Fitting a helical minibinder to a YceI-like protein from Shimia

A phenylalanine sat exposed on one of the target's strands, its ring making a greasy landmark beside a row of small and polar side chains. The target was a lipid/polyisoprenoid-binding YceI-like domain-containing protein from Shimia, and the binder was a helical miniprotein of 68 residues. All structures and binding changes here came from a prediction model, not from lab measurements.

Target sequence: MKKWIVAALFLSFVLPVNAQESGALTGEFDGTAVSFELMPSQTDHRGNPDFGSVSMAFKMDIEGSDLKIFFIGFNLMGGKAETPEARMSITRVDSFVARPDETFSVVVQEASKQDDLLFLKGTISLNADFSNDFGRTLDASRSHAFEGAFEAKVGGL

Starting binder: PTAEEVEAKFRELFPAMRAKLEARKGEEQTQEQIDEFLDIFKAIFERALRVPVEKAEEFVERFRKLIQ

The predicted pose of the binder on its target:
Amino acid sequence: MKKWIVAALFLSFVLPVNAQESGALTGEFDGTAVSFELMPSQTDHRGNPDFGSVSMAFKMDIEGSDLKIFFIGFNLMGGKAETPEARMSITRVDSFVARPDETFSVVVQEASKQDDLLFLKGTISLNADFSNDFGRTLDASRSHAFEGAFEAKVGGL
Amino acid sequence: PTAEEVEAKFRELFPAMRAKLEARKGEEQTQEQIDEFLDIFKAIFERALRVPVEKAEEFVERFRKLIQ
Repeated sequence: MKKWIVAALFLSFVLPVNAQESGALTGEFDGTAVSFELMPSQTDHRGNPDFGSVSMAFKMDIEGSDLKIFFIGFNLMGGKAETPEARMSITRVDSFVARPDETFSVVVQEASKQDDLLFLKGTISLNADFSNDFGRTLDASRSHAFEGAFEAKVGGL
Repeated sequence: PTAEEVEAKFRELFPAMRAKLEARKGEEQTQEQIDEFLDIFKAIFERALRVPVEKAEEFVERFRKLIQ
């Protein structure tokens, strides 16, 4: 009885998604120069530069810090960032959330879409306060500052 | 967010969202294109209203009724 040949057909590979998605968030974290790499698996967009929604994640690799991921989100309306949000996560619950005041700014400098790939270039500045309730309460005695620029090719959902 | 805050945000967003749909109705007539558009609306509402996706879908349905 010969049953071993059938197994080879079930090894058909789904090729990995092309890593055309890429990007960096560069700037100053608490006055220290940093560069964080885009995490494509947690980055996406819907729509287009005139009318859409964007979520970006950047891997934080800071010596001596528990911070893991820098999230940046905003809606795109007429090429401009609307309803911006950002946080730097330690865990799913513990994070530093961008203070919703005049010190929080996201400016889109370039937004263009080719096929399903959204090219984004812009700036971000913020003060982020600790929260363990998803930003419902902010502890300003525990805070981080960031000022920098993002450049990314963001895949579609 | 409270129900009142969500409602105020929805009313603030409504004119801009309506304008985007109105600009496209004459050009996009397939059900697939309409569904894609409503998915974009859902994502925009989810972020702007700070609600779970299930609630964002309710606001998309409400939006659809208000513009009919």

In the starting design, the binder's M17 and K20 on helix 1 and I40, F41 and I44 on helix 2 gathered around that phenylalanine, the target's F51. Further along helix 2, R47 reached into the polar patch next door. Each variant was compared with the parent, meaning the best design up to that point. Replacements always refer to the binder.

The first variant carried K9R, on helix 1, where the lysine had no steady contact with the target. It was predicted to bind better and became the parent. The arginine made no lasting contact either. Elsewhere, the binder's K20 settled against the target's D50 while R47 lost some packing on the target's E85, but these shifts did not clearly explain the gain.

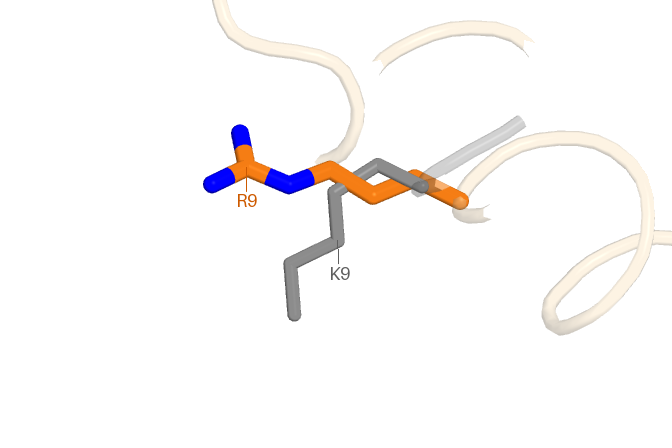
K9R, with no target residue close enough to draw; close-ups show the old side chain in gray, the new in orange and target residues in blue. In every panel, a dashed line is a polar contact in that particular model; only those that persist from model to model count as bonds in the text.

A48Y replaced a helix 2 alanine that just grazed the target's N75 and T83. The variant ranked far worse, and the model could not place it on the target with confidence. A broad, rigid ring was probably hard to accommodate so close to the target's surface.

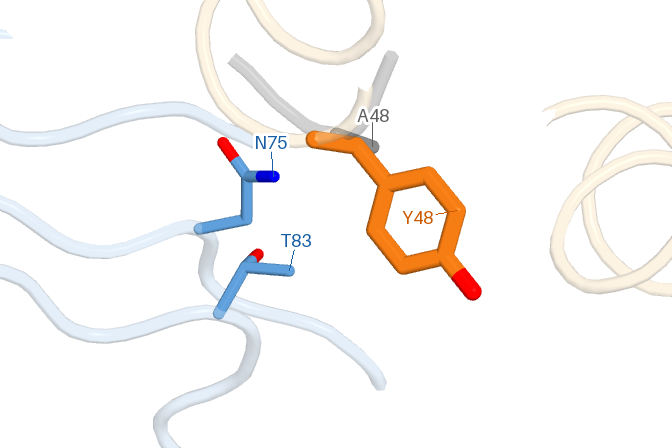
A48Y with the target's N75 and T83.

R50Q changed a helix 2 arginine that had no stable partner on the target. The ranking was about the same, so the parent stayed. The glutamine brushed the target's E85, and the binder's V51, P52 and F59 found contacts with the target's T83, P100 and M77, respectively. Meanwhile K20 let go of the target's D50 and F51. Gains and losses may have cancelled.

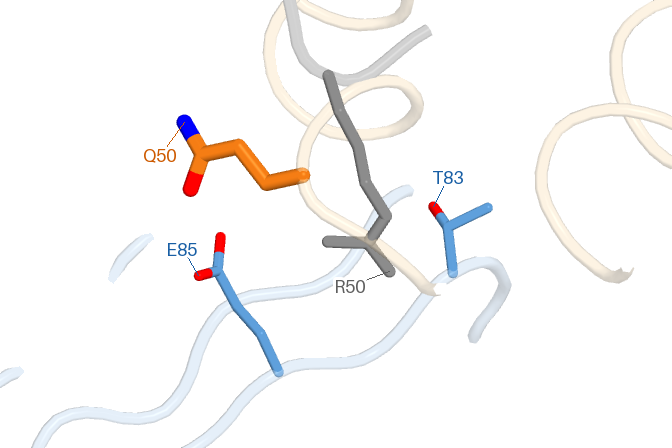
R50Q with the target's T83 and E85.

I40R, I44L and R50K arrived together on helix 2. I40 had rested on the target's G47 and F51. I44 had lain against F51, G52 and N75, with a backbone hydrogen bond to N75, while R50 had no steady contact. This variant was far less likely to bind, by the model, and had no reliable pose. A charge in the hydrophobic cluster and a differently branched neighbor were both plausible causes, but no single replacement could be blamed.

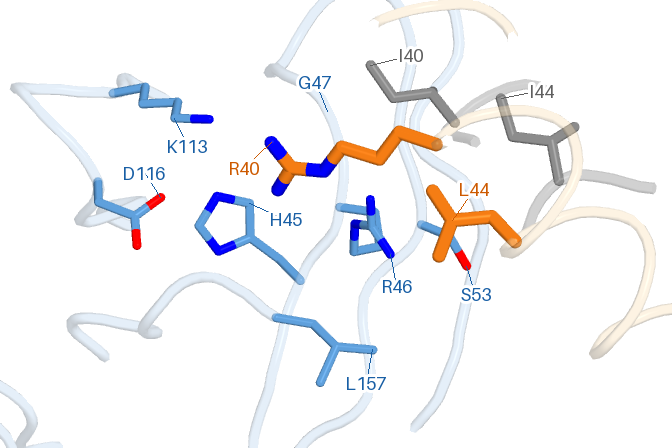
I40R and I44L laid onto the parent's pose, with target residues including R46, G47 and S53.

A43P altered a helix 2 alanine that leaned on the target's R46. It was inferior by the score. The proline still touched R46 and also reached the target's S53, but the binder lost its salt bridge from D39 to R46 and the packing of K20 on D50. Proline cannot donate a backbone hydrogen bond, so it probably distorted the binding helix.

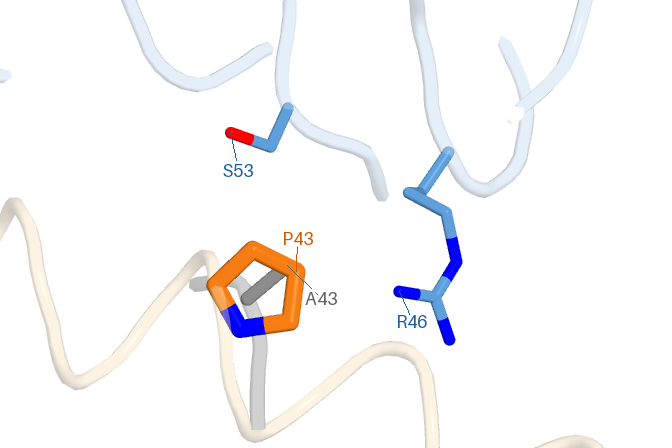
A43P with the target's R46 and S53.

D39S removed the helix 2 aspartate that formed that salt bridge with the target's R46. Predicted binding was essentially unchanged, and the replacement was not kept. The serine hydrogen-bonded to R46 instead, while the binder's A43 slipped off R46 and R47 regained its packing on E85. A neutral polar partner apparently served about as well as a charged one.

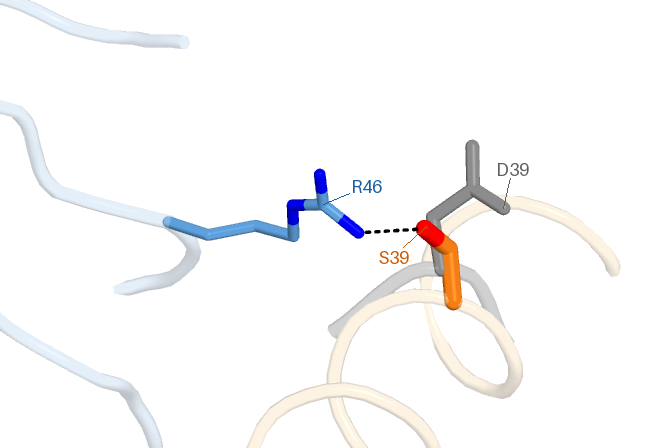
D39S with the target's R46.

E58A took a glutamate off helix 3, at a position with no persistent target contact. The variant ranked better and became the parent, now carrying K9R and E58A. The alanine stayed clear of the target too, so contacts offered no explanation. Alanine's liking for helices, or the removal of a negative charge, may have helped indirectly.

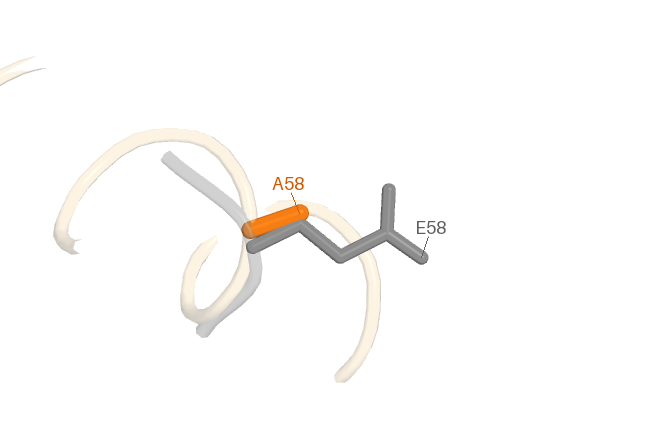
E58A, with no target residue near enough to draw.

I40S changed, on its own, the isoleucine that covered the target's G47 and F51. It was predicted to bind far worse, and no dependable pose emerged. A glycine and an aromatic ring offer a surface suited to a bulky nonpolar side chain, which a small polar serine probably left uncovered. The earlier variant containing I40R fitted the same reading.

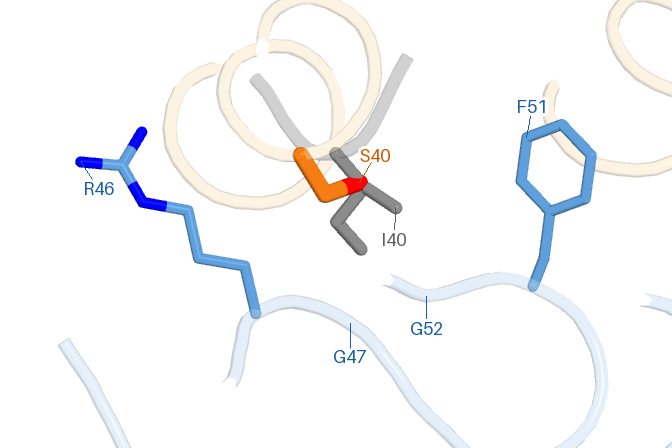
I40S with the target's R46, G47, F51 and G52.

K20Y replaced the helix 1 lysine that, in this parent, lay against the target's D50 and M77 and formed a salt bridge with D50. The variant was less likely to bind, by the model. The tyrosine found no steady partner, and the binder's M17 came off M77. New contacts from V51, P52 and R62 to the target's T83, P100 and E82, respectively, did not compensate. The ring seemed a poor substitute for a long, flexible cation.

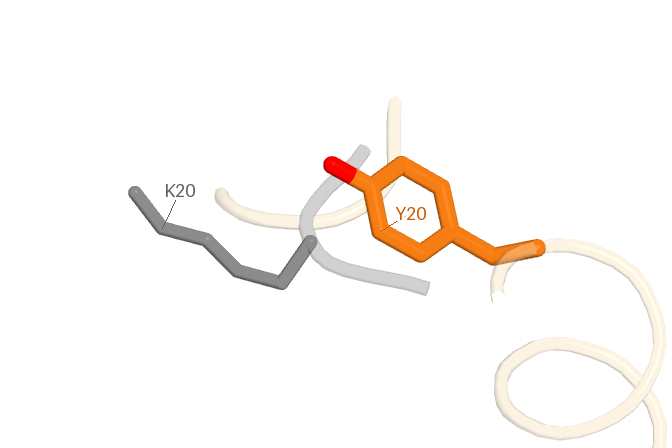
K20Y with the old binder laid onto the new pose and no target residue close enough to draw.

K20H put a histidine in place of the same lysine, the partner of D50 and M77. It ranked worse. The histidine rested on the target's D50 and F51 without a salt bridge, and the binder's M17 gained contact with F51 as F37 lost it. Both rings lacked lysine's reach and reliable charge, which may have been the cost, although R50Q had shed the same salt bridge with no net penalty.

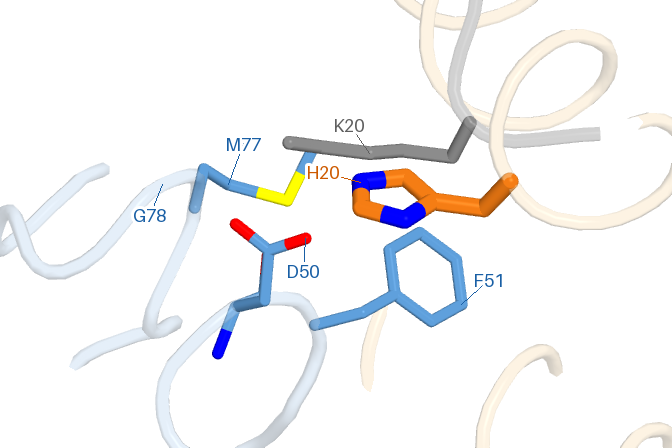
K20H with the target's D50, F51, M77 and G78.

The next variant combined P15K, A48M and P52D. Neither proline, P15 in helix 1 or P52 in the loop after helix 2, had steadily touched the target, and A48 had only skimmed N75 and T83. The combination was far superior by the score, and all three replacements passed into the new parent. K15 and D52 made no stable contacts, and M48 touched the same two residues just as lightly. Around them, however, I40 gained packing on the target's R46 and V51 settled onto T83 and E85, while M17 left M77 and K20 left D50.

Contact had thus shifted from helix 1 toward helix 2. Removing the prolines may have relaxed the backbone, and a flexible methionine may have fitted where tyrosine had not, but the credit could not be divided among the three.

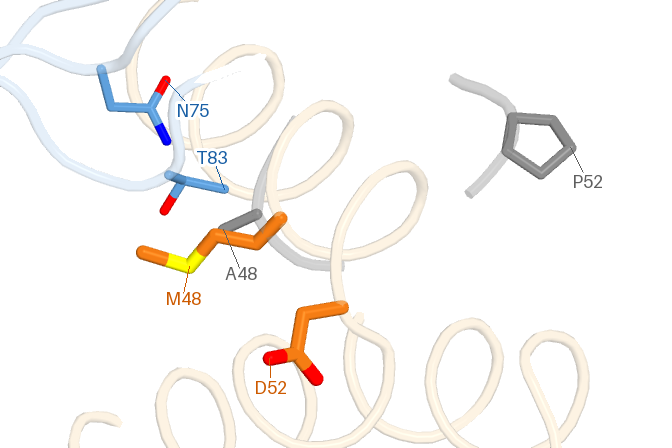
A48M and P52D with the target's N75 and T83.

V53I enlarged a helix 3 valine that had no regular contact with the target. The variant ranked level with the parent and was set aside. The isoleucine made no steady contact either, so its extra carbon presumably had little to act on.

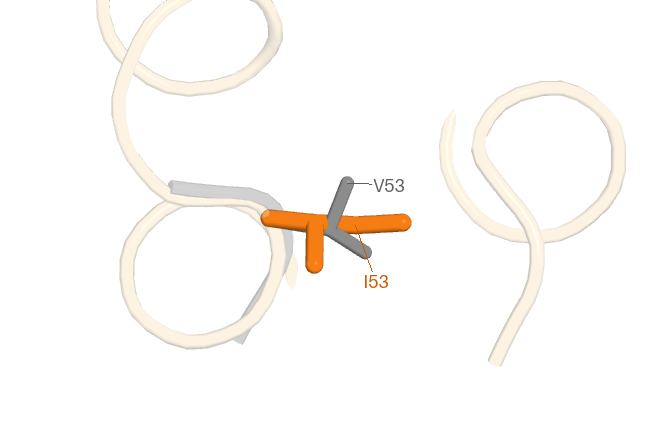
V53I, with no target residue close enough to draw.

R47T replaced the helix 2 arginine that hydrogen-bonded to the target's S53, S55 and N75 and to the backbone of V54. That arginine also lay along G73, F74 and N75 and formed a salt bridge with E85. The variant was predicted to bind far worse. Threonine kept only some packing on N75, probably because it was too short to span the patch and had no charge to offer E85.

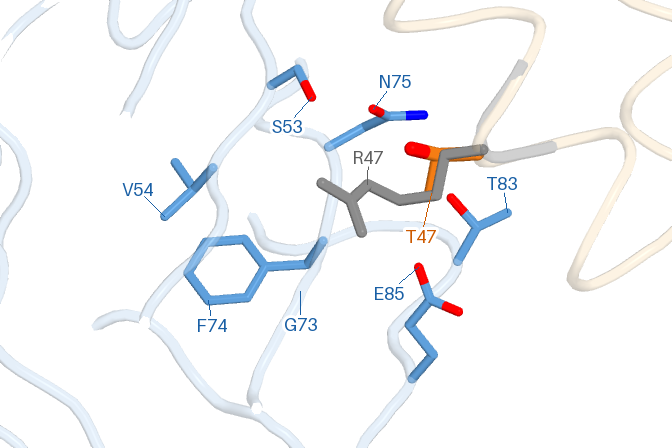
R47T with target residues including S53, V54, N75 and E85.

M48P changed the helix 2 methionine that lightly touched the target's N75 and T83. It was far inferior by the score. The proline did press against T83, but it probably disturbed the helix right beside R47. As with A43P, a new contact did not appear to pay for a proline in this helix.

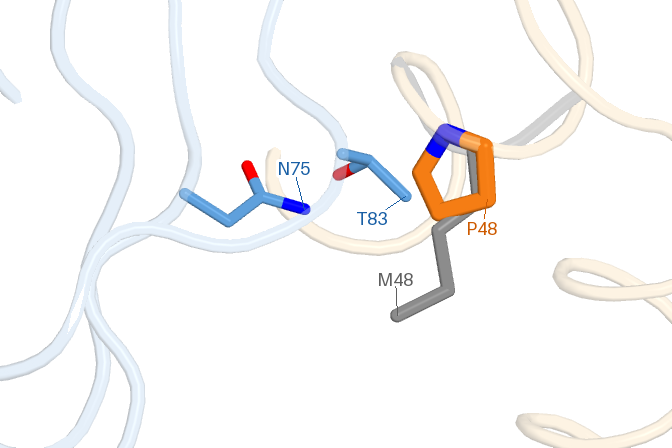
M48P with the target's N75 and T83.

R47L exchanged the arginine, with its hydrogen bonds and its salt bridge to the target's E85, for a leucine. The variant ranked far worse, and the model found no convincing way to dock it. Taken with the threonine, this suggested that neither a short hydroxyl nor hydrophobic bulk could stand in for a long, charged side chain with several hydrogen bond donors.

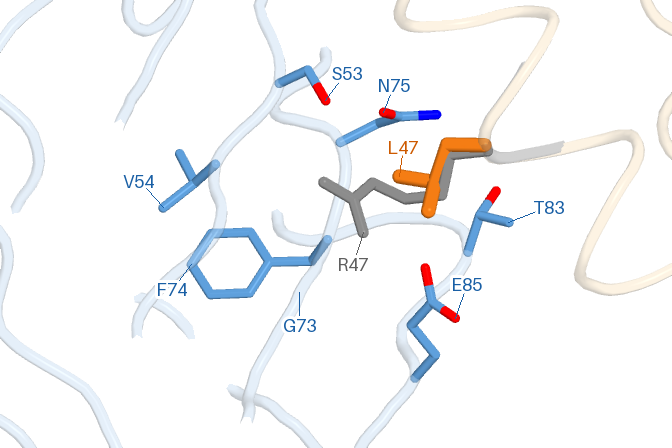
R47L laid onto the parent's pose, with target residues including S53, V54, N75 and E85.

F59Y added a hydroxyl to a helix 3 phenylalanine that made glancing contact with the target's M77. Predicted binding hardly moved, and the parent was retained. The tyrosine brushed the target's F51 instead, apparently trading one marginal contact for another.

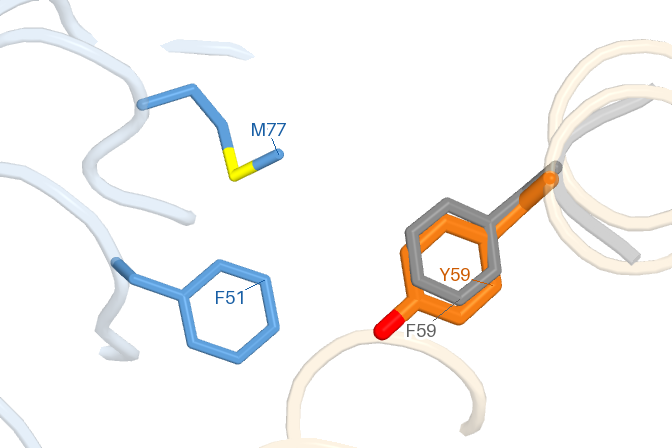
F59Y with the target's F51 and M77.

The best design overall carried K9R, P15K, A48M, P52D and E58A. It ranked far better than the start, and its predicted interface was confident.

Final binder: PTAEEVEARFRELFKAMRAKLEARKGEEQTQEQIDEFLDIFKAIFERMLRVDVEKAEAFVERFRKLIQ

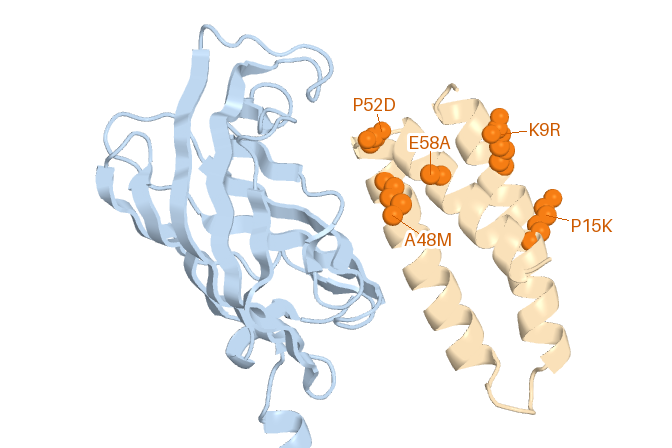
The final complex, with the target in pale blue, the binder in pale orange and side chains that differ from the start as orange spheres.

Against this target, the predictions favored one unbroken helix serving two neighboring patches. The first called for hydrophobic side chains: the binder's I40, F41 and I44 around the target's F51, with I40 also covering R46 and G47, and I44 reaching G52 and N75. Of these, only I40 was replaced alone. The second called for arginine at binder position 47, hydrogen-bonding to the target's S53, S55, N75 and V54 backbone and pairing with E85. At the rim, the binder's R50 also paired with E85 and V51 rested on T83 and E85, though glutamine had been tolerated at 50 in an earlier parent.

Binder position 39 accepted aspartate or serine, and 48 accepted alanine or, alongside two other replacements, methionine. The predictions argued against a polar side chain at 40, threonine or leucine at 47, tyrosine at 48, rings at 20 and prolines within helix 2. Every improvement left the core residues in place and changed positions that touched the target lightly or not at all.